Interviewer: The target is an RNA-binding protein from Bacillota, or possibly one domain of it. The site spans strands, neighbouring loops and the C-terminal stretch.

The target sequence is: MSENTVRIGQLVSSIQGRDSGRFYLITGIENETMVYVADGEGRKVENPKRKNCKHLIHYDVVAGYILEKVQIGKKVTNTDVRKELKNLVSQLPNL

The starting minibinder, of 93 residues, is: SLSPKEVIRFFRAIILMVVLNPKAGSDKSYITRQGRELMEKLLEEMSKLSSRDRRRLLKRFIRVSKEMAKIQPSMRELYEEMARMLEELLRSQ

Co-folded model of the target and the binder:
Amino acid sequence: MSENTVRIGQLVSSIQGRDSGRFYLITGIENETMVYVADGEGRKVENPKRKNCKHLIHYDVVAGYILEKVQIGKKVTNTDVRKELKNLVSQLPNL
Amino acid sequence: SLSPKEVIRFFRAIILMVVLNPKAGSDKSYITRQGRELMEKLLEEMSKLSSRDRRRLLKRFIRVSKEMAKIQPSMRELYEEMARMLEELLRSQ
């Protein structure tokens, strides 16, 4: 997208490597090319996966609760991430 | 190379991109280009599967693509193109 802005709390999925198709939330932004992602399970918030933005599908959906916590300086927990991912993914068509 | 399960997840992620991005006001031209590029990557991975798994998943993905064309008519052309890309690989078996 011409306004392709990565955001904390954004839903993404991997398109490269063994985690292809797995969903994550962006939990950190290093620069315009590299972000940190977590799912609160295999990729916990304290040890997120560093991913190139080109290797992600970026969905135009943000976990507002996560974004809000970061904006006010509160710690995002693994439980937060798991719950928000479940909520966002539950809105997907059942394929 | 991806397992059949990983390939299914990849296809699902592509479908989600098409479903969600027009809803959020994303440019249809951009989504169409991205969808096409991602499908080519998916087809590369599908070509590496066993013949049995490849045929089974191709048939499934074709059915889903055609169903999505009915469910989301605003993106019908892309879904039909996705189905044709999958059909071409199936025919080349």

How do they meet?

Designer: Every structure and binding effect we discuss is computed, not measured. The binder's first helix lies across target I15, F23, I57, Y59, L92 and L95, a largely hydrophobic surface, with support from its second and third helices. Residues belong to the binder unless we call them the target's.

Interviewer: Take L2->Y/Y30->A. Loop residue L2 rests on target S20, while Y30, in the second helix, has no lasting target contact. Is this variant predicted to bind more strongly?

Designer: No, it appears comparable, so the starting design remains our baseline. Y2 keeps the contact with target S20 and adds a hydrogen bond, while A30 stays clear. An exposed hydrogen bond may gain little because water competes for it.

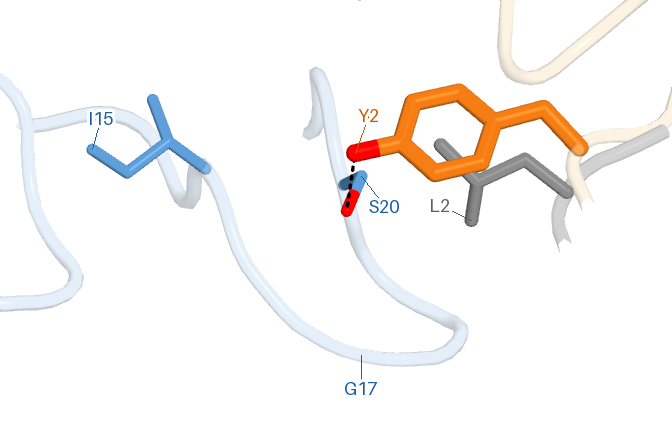
L2->Y is shown near target I15, G17 and S20, with the old side chain gray, the new one orange and target residues blue. In every panel, a dashed line is a polar contact in that particular model; the text goes by what most predictions agree on, which may be fewer bonds.

Interviewer: In the first helix, A13 makes a backbone hydrogen bond to target Y59, and A24 touches target D60. Is the interaction likely to be reinforced by L2->F/A13->G/A24->R/Y30->H?

Designer: No, likely left as is, and the baseline stays. F2 still meets target S20, R24 loses its contact, and H30 grazes target M1. G13 preserves the backbone bond, which needs no side chain and may explain why glycine is tolerated.

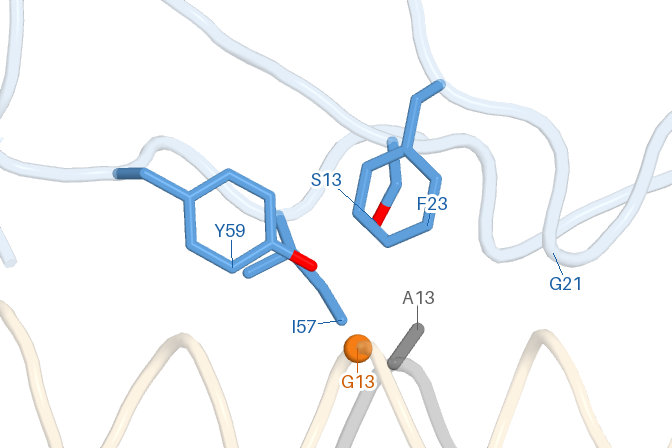
A13->G is shown among target S13, G21, F23, I57 and Y59.

Interviewer: On the same helix, R12 lies against target L92 and L95, and L16 against target F23, Y59 and L92. Does R12->K/L16->D render the binder less effective?

Designer: Yes, it is predicted to be less effective. Its placement on the target is uncertain, so there are no new contacts to read. Losing leucine's hydrophobic packing may be costly in this setting, but neither replacement is tested alone.

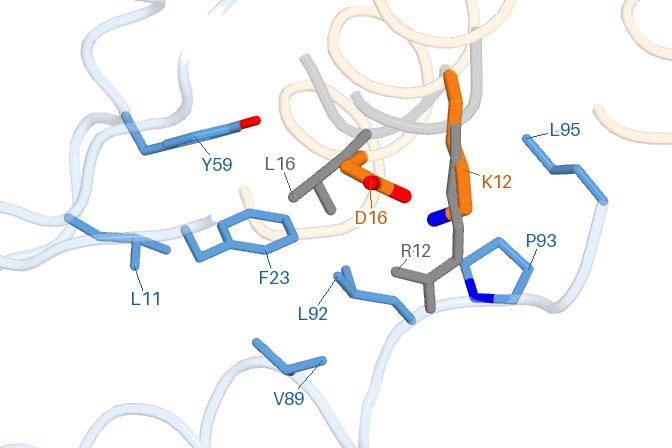
R12->K/L16->D is shown beside target F23, Y59, L92, P93 and L95.

Interviewer: The binder's I15, also in the first helix, makes no consistent target contact. Can I order I15->T without worrying about losing binding?

Designer: No, binding likely drops, and no dependable bound arrangement emerges. Direct contacts don't explain it. Threonine is more polar and less favorable in helices, so it may unsettle the main binding helix.

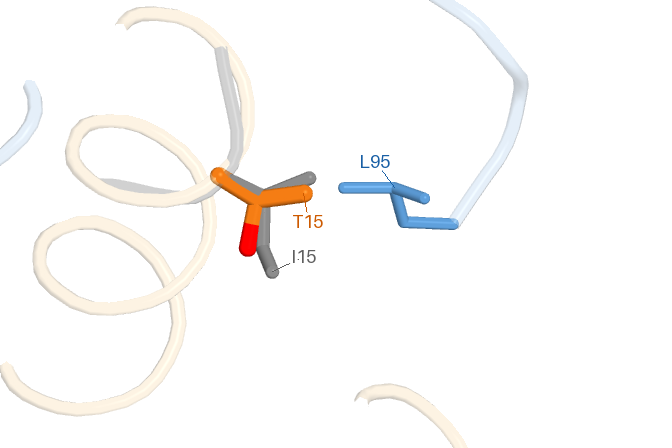
I15->T is shown near target L95.

Interviewer: Consider E6->D/A13->L/M17->Y/D27->K. Besides A13's backbone bond, the first helix has E6 brushing target R18 and S20, and M17 against target I57. Loop residue D27 touches target M1. What is the net effect on binding?

Designer: A predicted net loss, with the complex poorly defined. Bulkier groups at 13 and 17 might fit badly against the target's strands, though any of the four replacements could contribute.

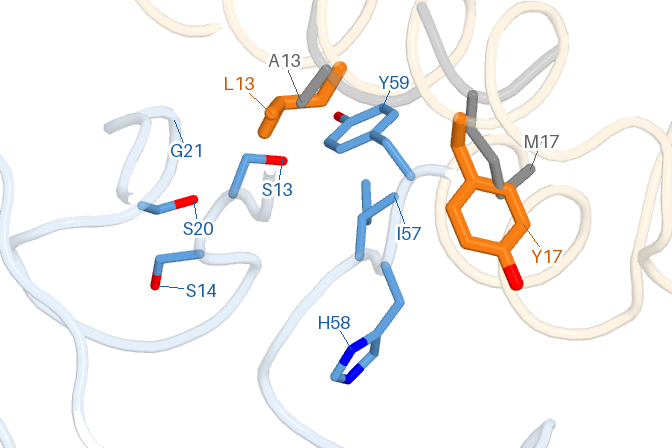
A13->L/M17->Y is shown with target S13, G21, I57, H58 and Y59.

Interviewer: L2->G removes the side chain resting on target S20. Is that variant predicted to bind more strongly?

Designer: No, it appears to bind more weakly, without a clear docking position. Since the tyrosine and phenylalanine variants hold steady, this baseline may benefit from some bulk here, or suffer from glycine's flexibility.

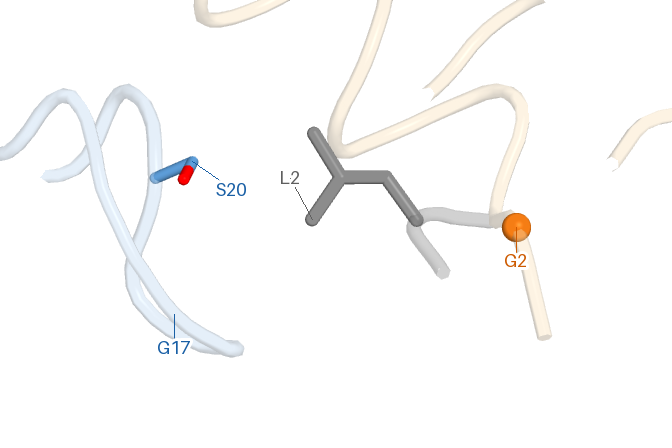
L2->G is overlaid on the earlier design's pose, near target G17 and S20.

Interviewer: D27->S puts a small, neutral side chain where aspartate touches target M1. Is the interaction likely to be reinforced?

Designer: Yes, likely reinforced, and this becomes the baseline. S27 has no persistent target contact, while L16 gains one with target V89. Removing a negative charge may ease the approach to the target's acidic residues, but the contacts give no clear explanation.

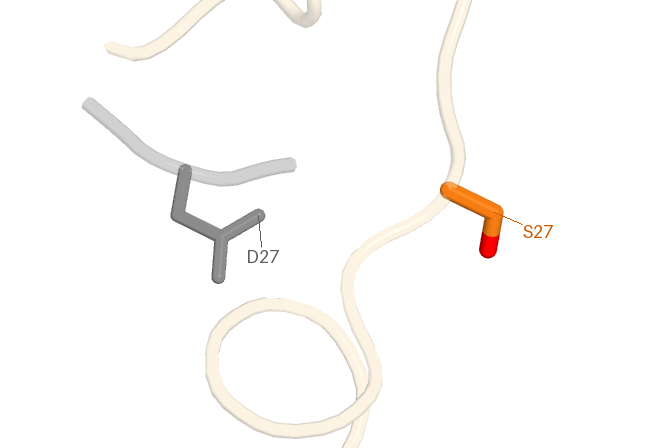
D27->S is shown with the old binder laid onto the new pose and no target residue close enough to draw.

Interviewer: A13 now touches target F23 as well as bonding to target Y59. L38, in the second helix, covers target I15 and I57. Does A13->Y/L38->M make the binder less effective?

Designer: Yes, far less effective in the prediction, and its position cannot be trusted. A rigid ring at 13 may crowd the strands, or methionine may cover the two isoleucines less well.

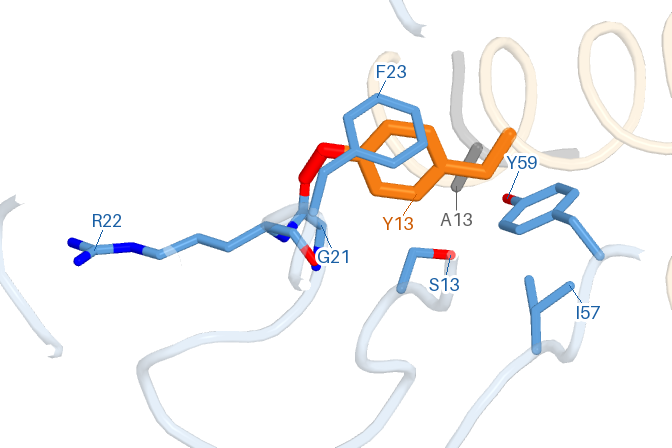
A13->Y is shown among target S13, G21, F23, I57 and Y59.

Interviewer: A13->R/I71->K replaces that same alanine, plus a third-helix residue with no regular target contact. Can I order it without risking binding?

Designer: Yes, predicted binding improves, and both replacements enter the baseline. The binder shifts, with R13 lying along target S13, G21 and F23 and hydrogen bonding to that glycine's backbone. F10 gains target I57 and L16 gains target P93 and L95, while L2 leaves target S20 and R12 leaves target L92. R9 also moves away from the like-charged target R22. Arginine's flexible stem and polar tip plausibly suit this spot, although K71 may share the credit.

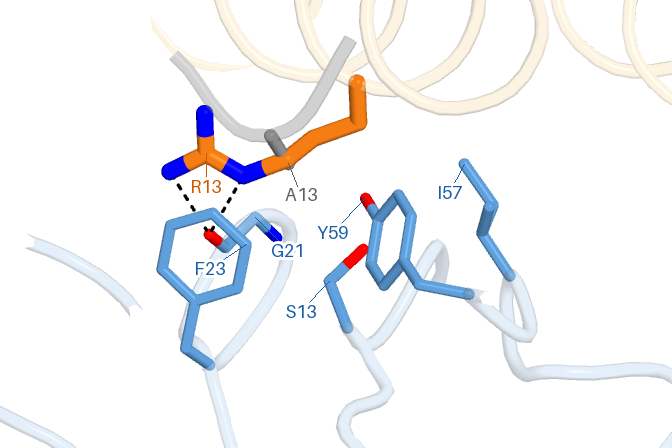
A13->R is shown with target S13, G21, F23, I57 and Y59.

Interviewer: L16 now contacts target F23, Y59, L92, P93 and L95, and V19, a turn along, meets target P93. What is the net effect of altering this baseline with L16->D/V19->Y?

Designer: A large net gain in computed binding, so both are carried forward. The binder shifts again. D16 touches only target L92, and Y19 lies against target L92 and P93. R12 and Q34 gain hydrogen bonds to the backbone of target P93 and H58 respectively, while N21 loses its bond to target H58. Aromatic rings often pack well against proline, which may help. Aspartate at 16 also appears in an earlier, weaker variant, so its effect probably depends on its surroundings.

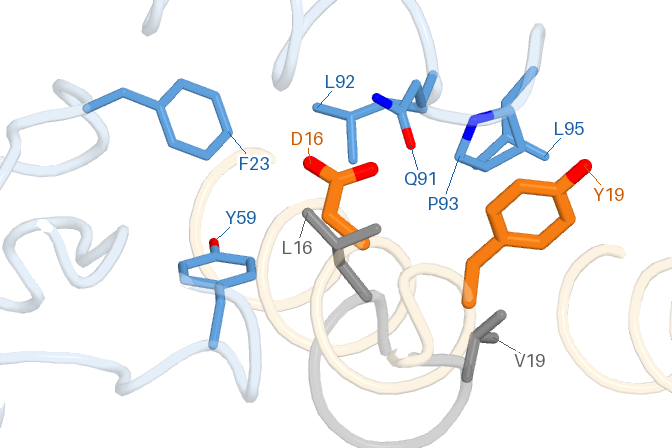
L16->D/V19->Y is shown beside target F23, Y59, L92, P93 and L95.

Interviewer: R12 has that bond to target P93 and leans on target L95, while loop residue S74 has no stable target contact. Is R12->K/S74->E predicted to bind more strongly?

Designer: No, it appears weaker. K12 keeps both contacts, and E74 makes none. Elsewhere N21 gains target Y59 and D60, but Y19 loses target L92, Q34 loses packing with target H58, and M68 loses target P93. Those indirect losses may matter, but I can't assign them to either replacement.

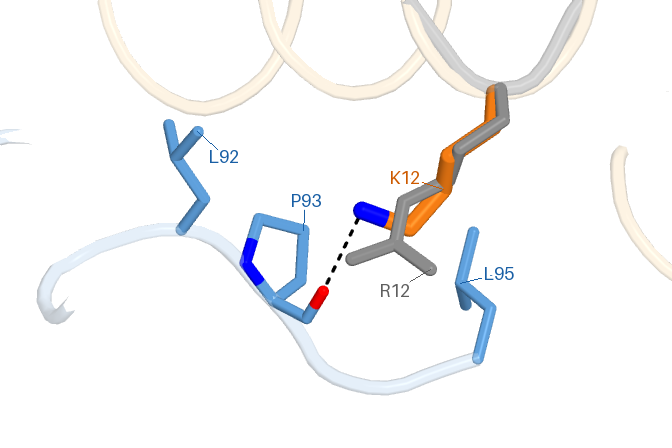
R12->K is shown next to target L92, P93 and L95.

Interviewer: L38 sits against target I57. Is the interaction likely to be reinforced by L38->E?

Designer: No, likely undermined severely, leaving no reliable picture of the complex. Glutamate probably pays heavily for bringing a charge against a hydrophobic side chain, where it would shed water without finding a partner.

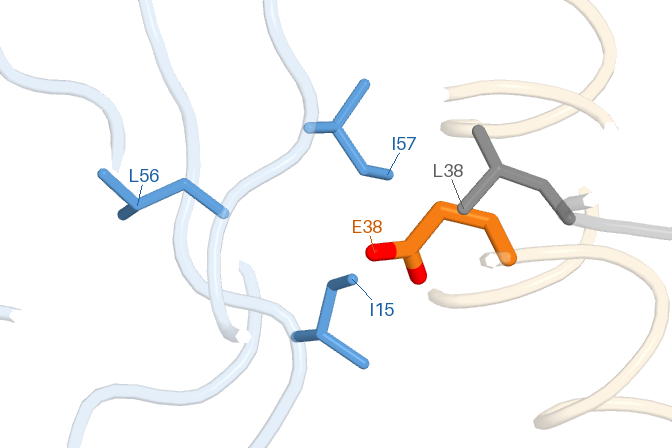
L38->E is overlaid on the earlier design's pose, near target I15, L56 and I57.

Interviewer: Y30 now reaches target N4 and D60, and M68, in the third helix, touches target P93 and L95. Does Y30->L/M68->L render the binder less effective?

Designer: Yes, it is expected to be much less effective. L30 meets target E3 instead, L68 retains only target L95, and K71 loses a hydrogen bond to the backbone of target N94. Leucine may lack the reach needed at one or both positions.

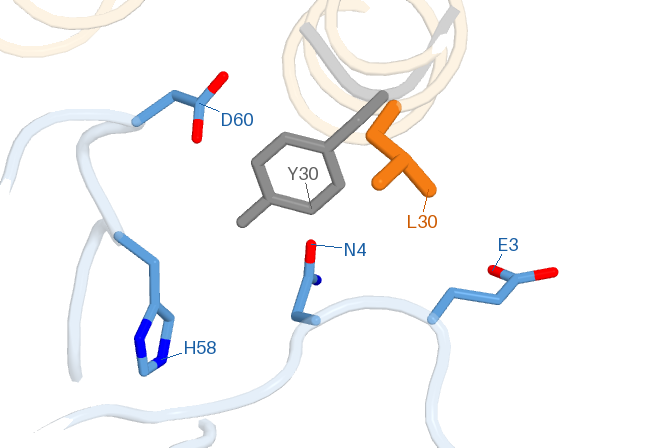
Y30->L is shown with target E3, N4, H58 and D60.

Interviewer: R13 bonds to target G21 and rests on target F23, while D16 touches target L92. Can I order R13->K/D16->N without worrying about binding?

Designer: No, binding likely drops sharply, and the docking becomes uncertain. Lysine keeps the charge but lacks arginine's broad, flat hydrogen-bonding group, which could be the problem. Neutralizing D16 could also contribute.

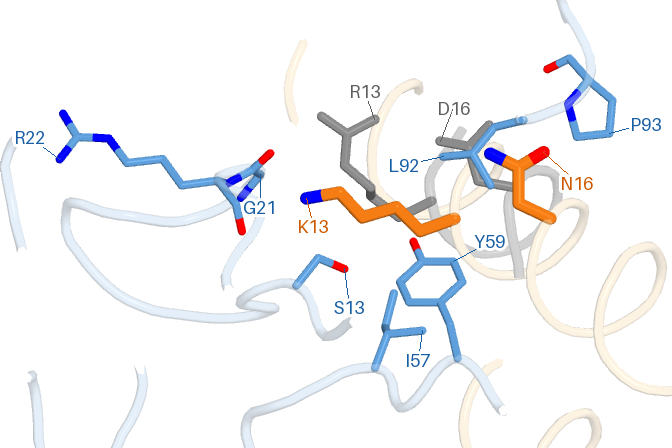
R13->K/D16->N is shown among target S13, G21, Y59, L92 and P93.

Interviewer: Take R12->L/I14->V/L20->P/L38->A. R12 holds target P93 and L95, I14 skims target I57, L20 nestles against target V61, Q91 and L92, and L38 covers target I57. What is the net effect?

Designer: A large predicted loss, with no credible binding arrangement. Proline probably disrupts the first helix, leucine cannot supply a side-chain hydrogen bond at 12, and alanine offers little cover at 38. Their separate costs are unknown.

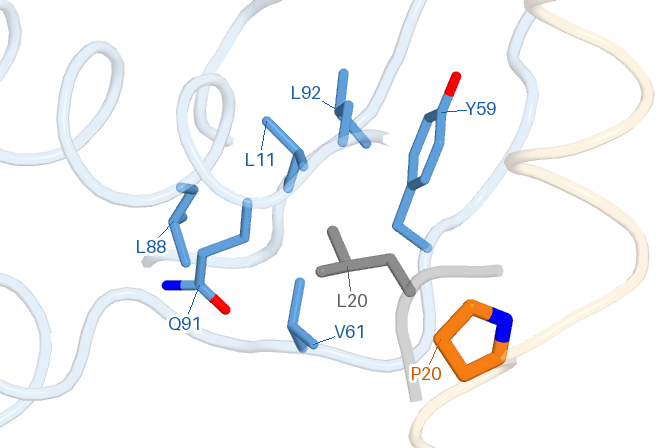
L20->P is overlaid on the earlier design's pose, near target Y59, V61, Q91 and L92.

Interviewer: R13->M/L20->A changes the arginine on target G21 and F23 and the leucine on target V61, Q91 and L92. Is it predicted to bind more strongly?

Designer: No, it appears far weaker, and its contacts are unresolved. Methionine lacks arginine's hydrogen-bond donors, and alanine suits a helix but probably leaves a gap at 20. Either could account for the loss.

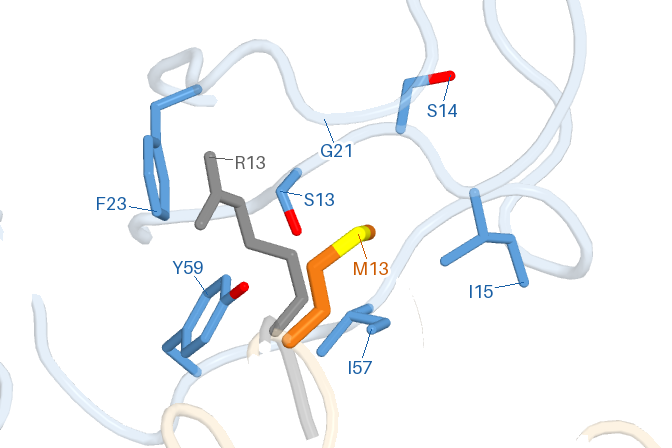
R13->M is shown beside target S13, G21, F23, I57 and Y59.

Interviewer: Loop residue S26 has no lasting contact with the target. Is S26->K likely to reinforce the interaction?

Designer: No, it likely undermines it greatly. Yet K26 forms a salt bridge with target D60, and R13 and N21 gain hydrogen bonds, while Q34 loses packing with target H58. These contacts don't explain so large a drop, and they show that a modelled salt bridge need not mean a better design.

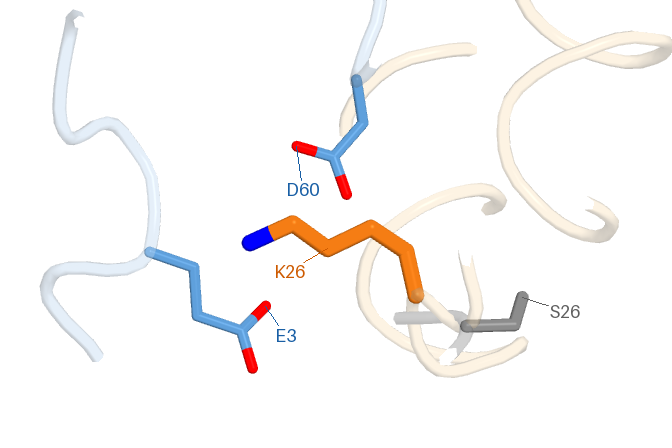
S26->K is shown near target E3 and D60.

Interviewer: D16 touches target L92, and M17 lies across target I57 and Y59. Does D16->L/M17->H make the binder less effective?

Designer: Yes, far less effective by prediction, with no settled placement. Histidine's polar ring may fit that hydrophobic patch poorly. Leucine at 16 serves earlier baselines but might not suit the shifted arrangement.

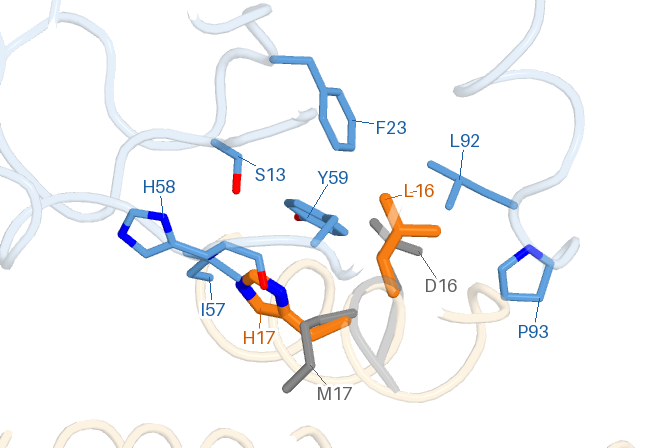
D16->L/M17->H is overlaid on the earlier design's pose, near target F23, I57, Y59 and L92.

Interviewer: Consider R12->K/P22->T/M46->L/Q72->Y. R12 engages target P93 and L95, and P22, in the first helix, touches target D60. Neither M46, in the second helix, nor loop residue Q72 has a steady target contact. Can I order it without fear of losing binding?

Designer: Yes, binding is expected to improve, and all four join the baseline. K12 keeps arginine's contacts, T22 and L46 have no firm ones, and Y72 just brushes target P93. N21 gains a hydrogen bond to the backbone of target D60, and K23 one to target Q91, though packing by Y30, Q34 and M68 is reduced. Removing proline may let the helix present those neighbours better, but no replacement is isolated.

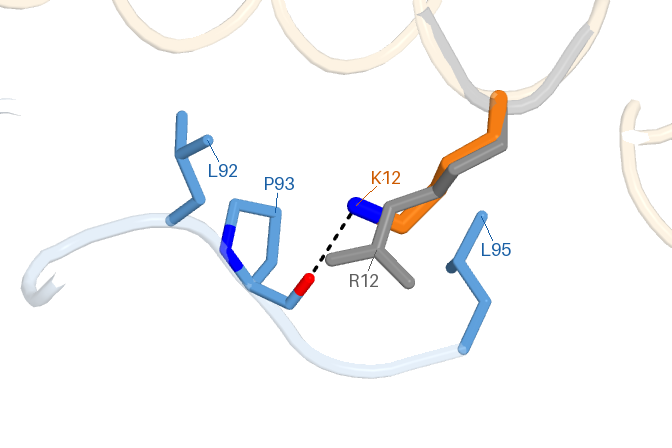
R12->K is shown with target L92, P93 and L95.

Interviewer: Which design comes out best overall?

Designer: That one, predicted to bind far better than the start. It carries R12->K/A13->R/L16->D/V19->Y/P22->T/D27->S/M46->L/I71->K/Q72->Y.

Its sequence is: SLSPKEVIRFFKRIIDMVYLNTKAGSSKSYITRQGRELMEKLLEELSKLSSRDRRRLLKRFIRVSKEMAKKYPSMRELYEEMARMLEELLRSQ

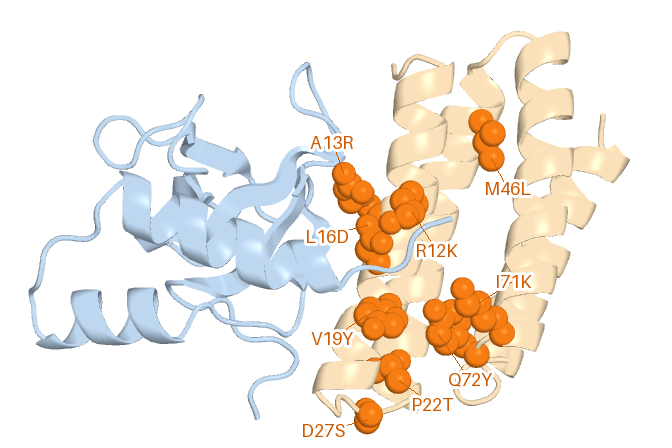
The whole final complex is shown with the target pale blue, the binder pale orange and side chains that differ from the start as orange spheres.

Interviewer: So what does this target want from a binder?

Designer: The predictions favor a hydrophobic face, with F10, M17 and L38 around target I57, L20 against target Y59, V61 and L92, and the binder's I15 and M68 on target L95. Around it, they favor arginine at 13 and lysine or arginine at 12, bonding to the backbone of target G21 and P93 respectively. Tyrosine at 19 over target P93, paired with aspartate at 16, also does well, as do serines at 26 and 27, which end up bonding to target D60 and E3.

Single replacements argue against glutamate at 38, lysine at 26 and, in the starting design, threonine at 15 or glycine at 2. Combined replacements suggest, less firmly, avoiding rings at 13 and 17, proline or alanine at 20, and leucines at 30 and 68 together.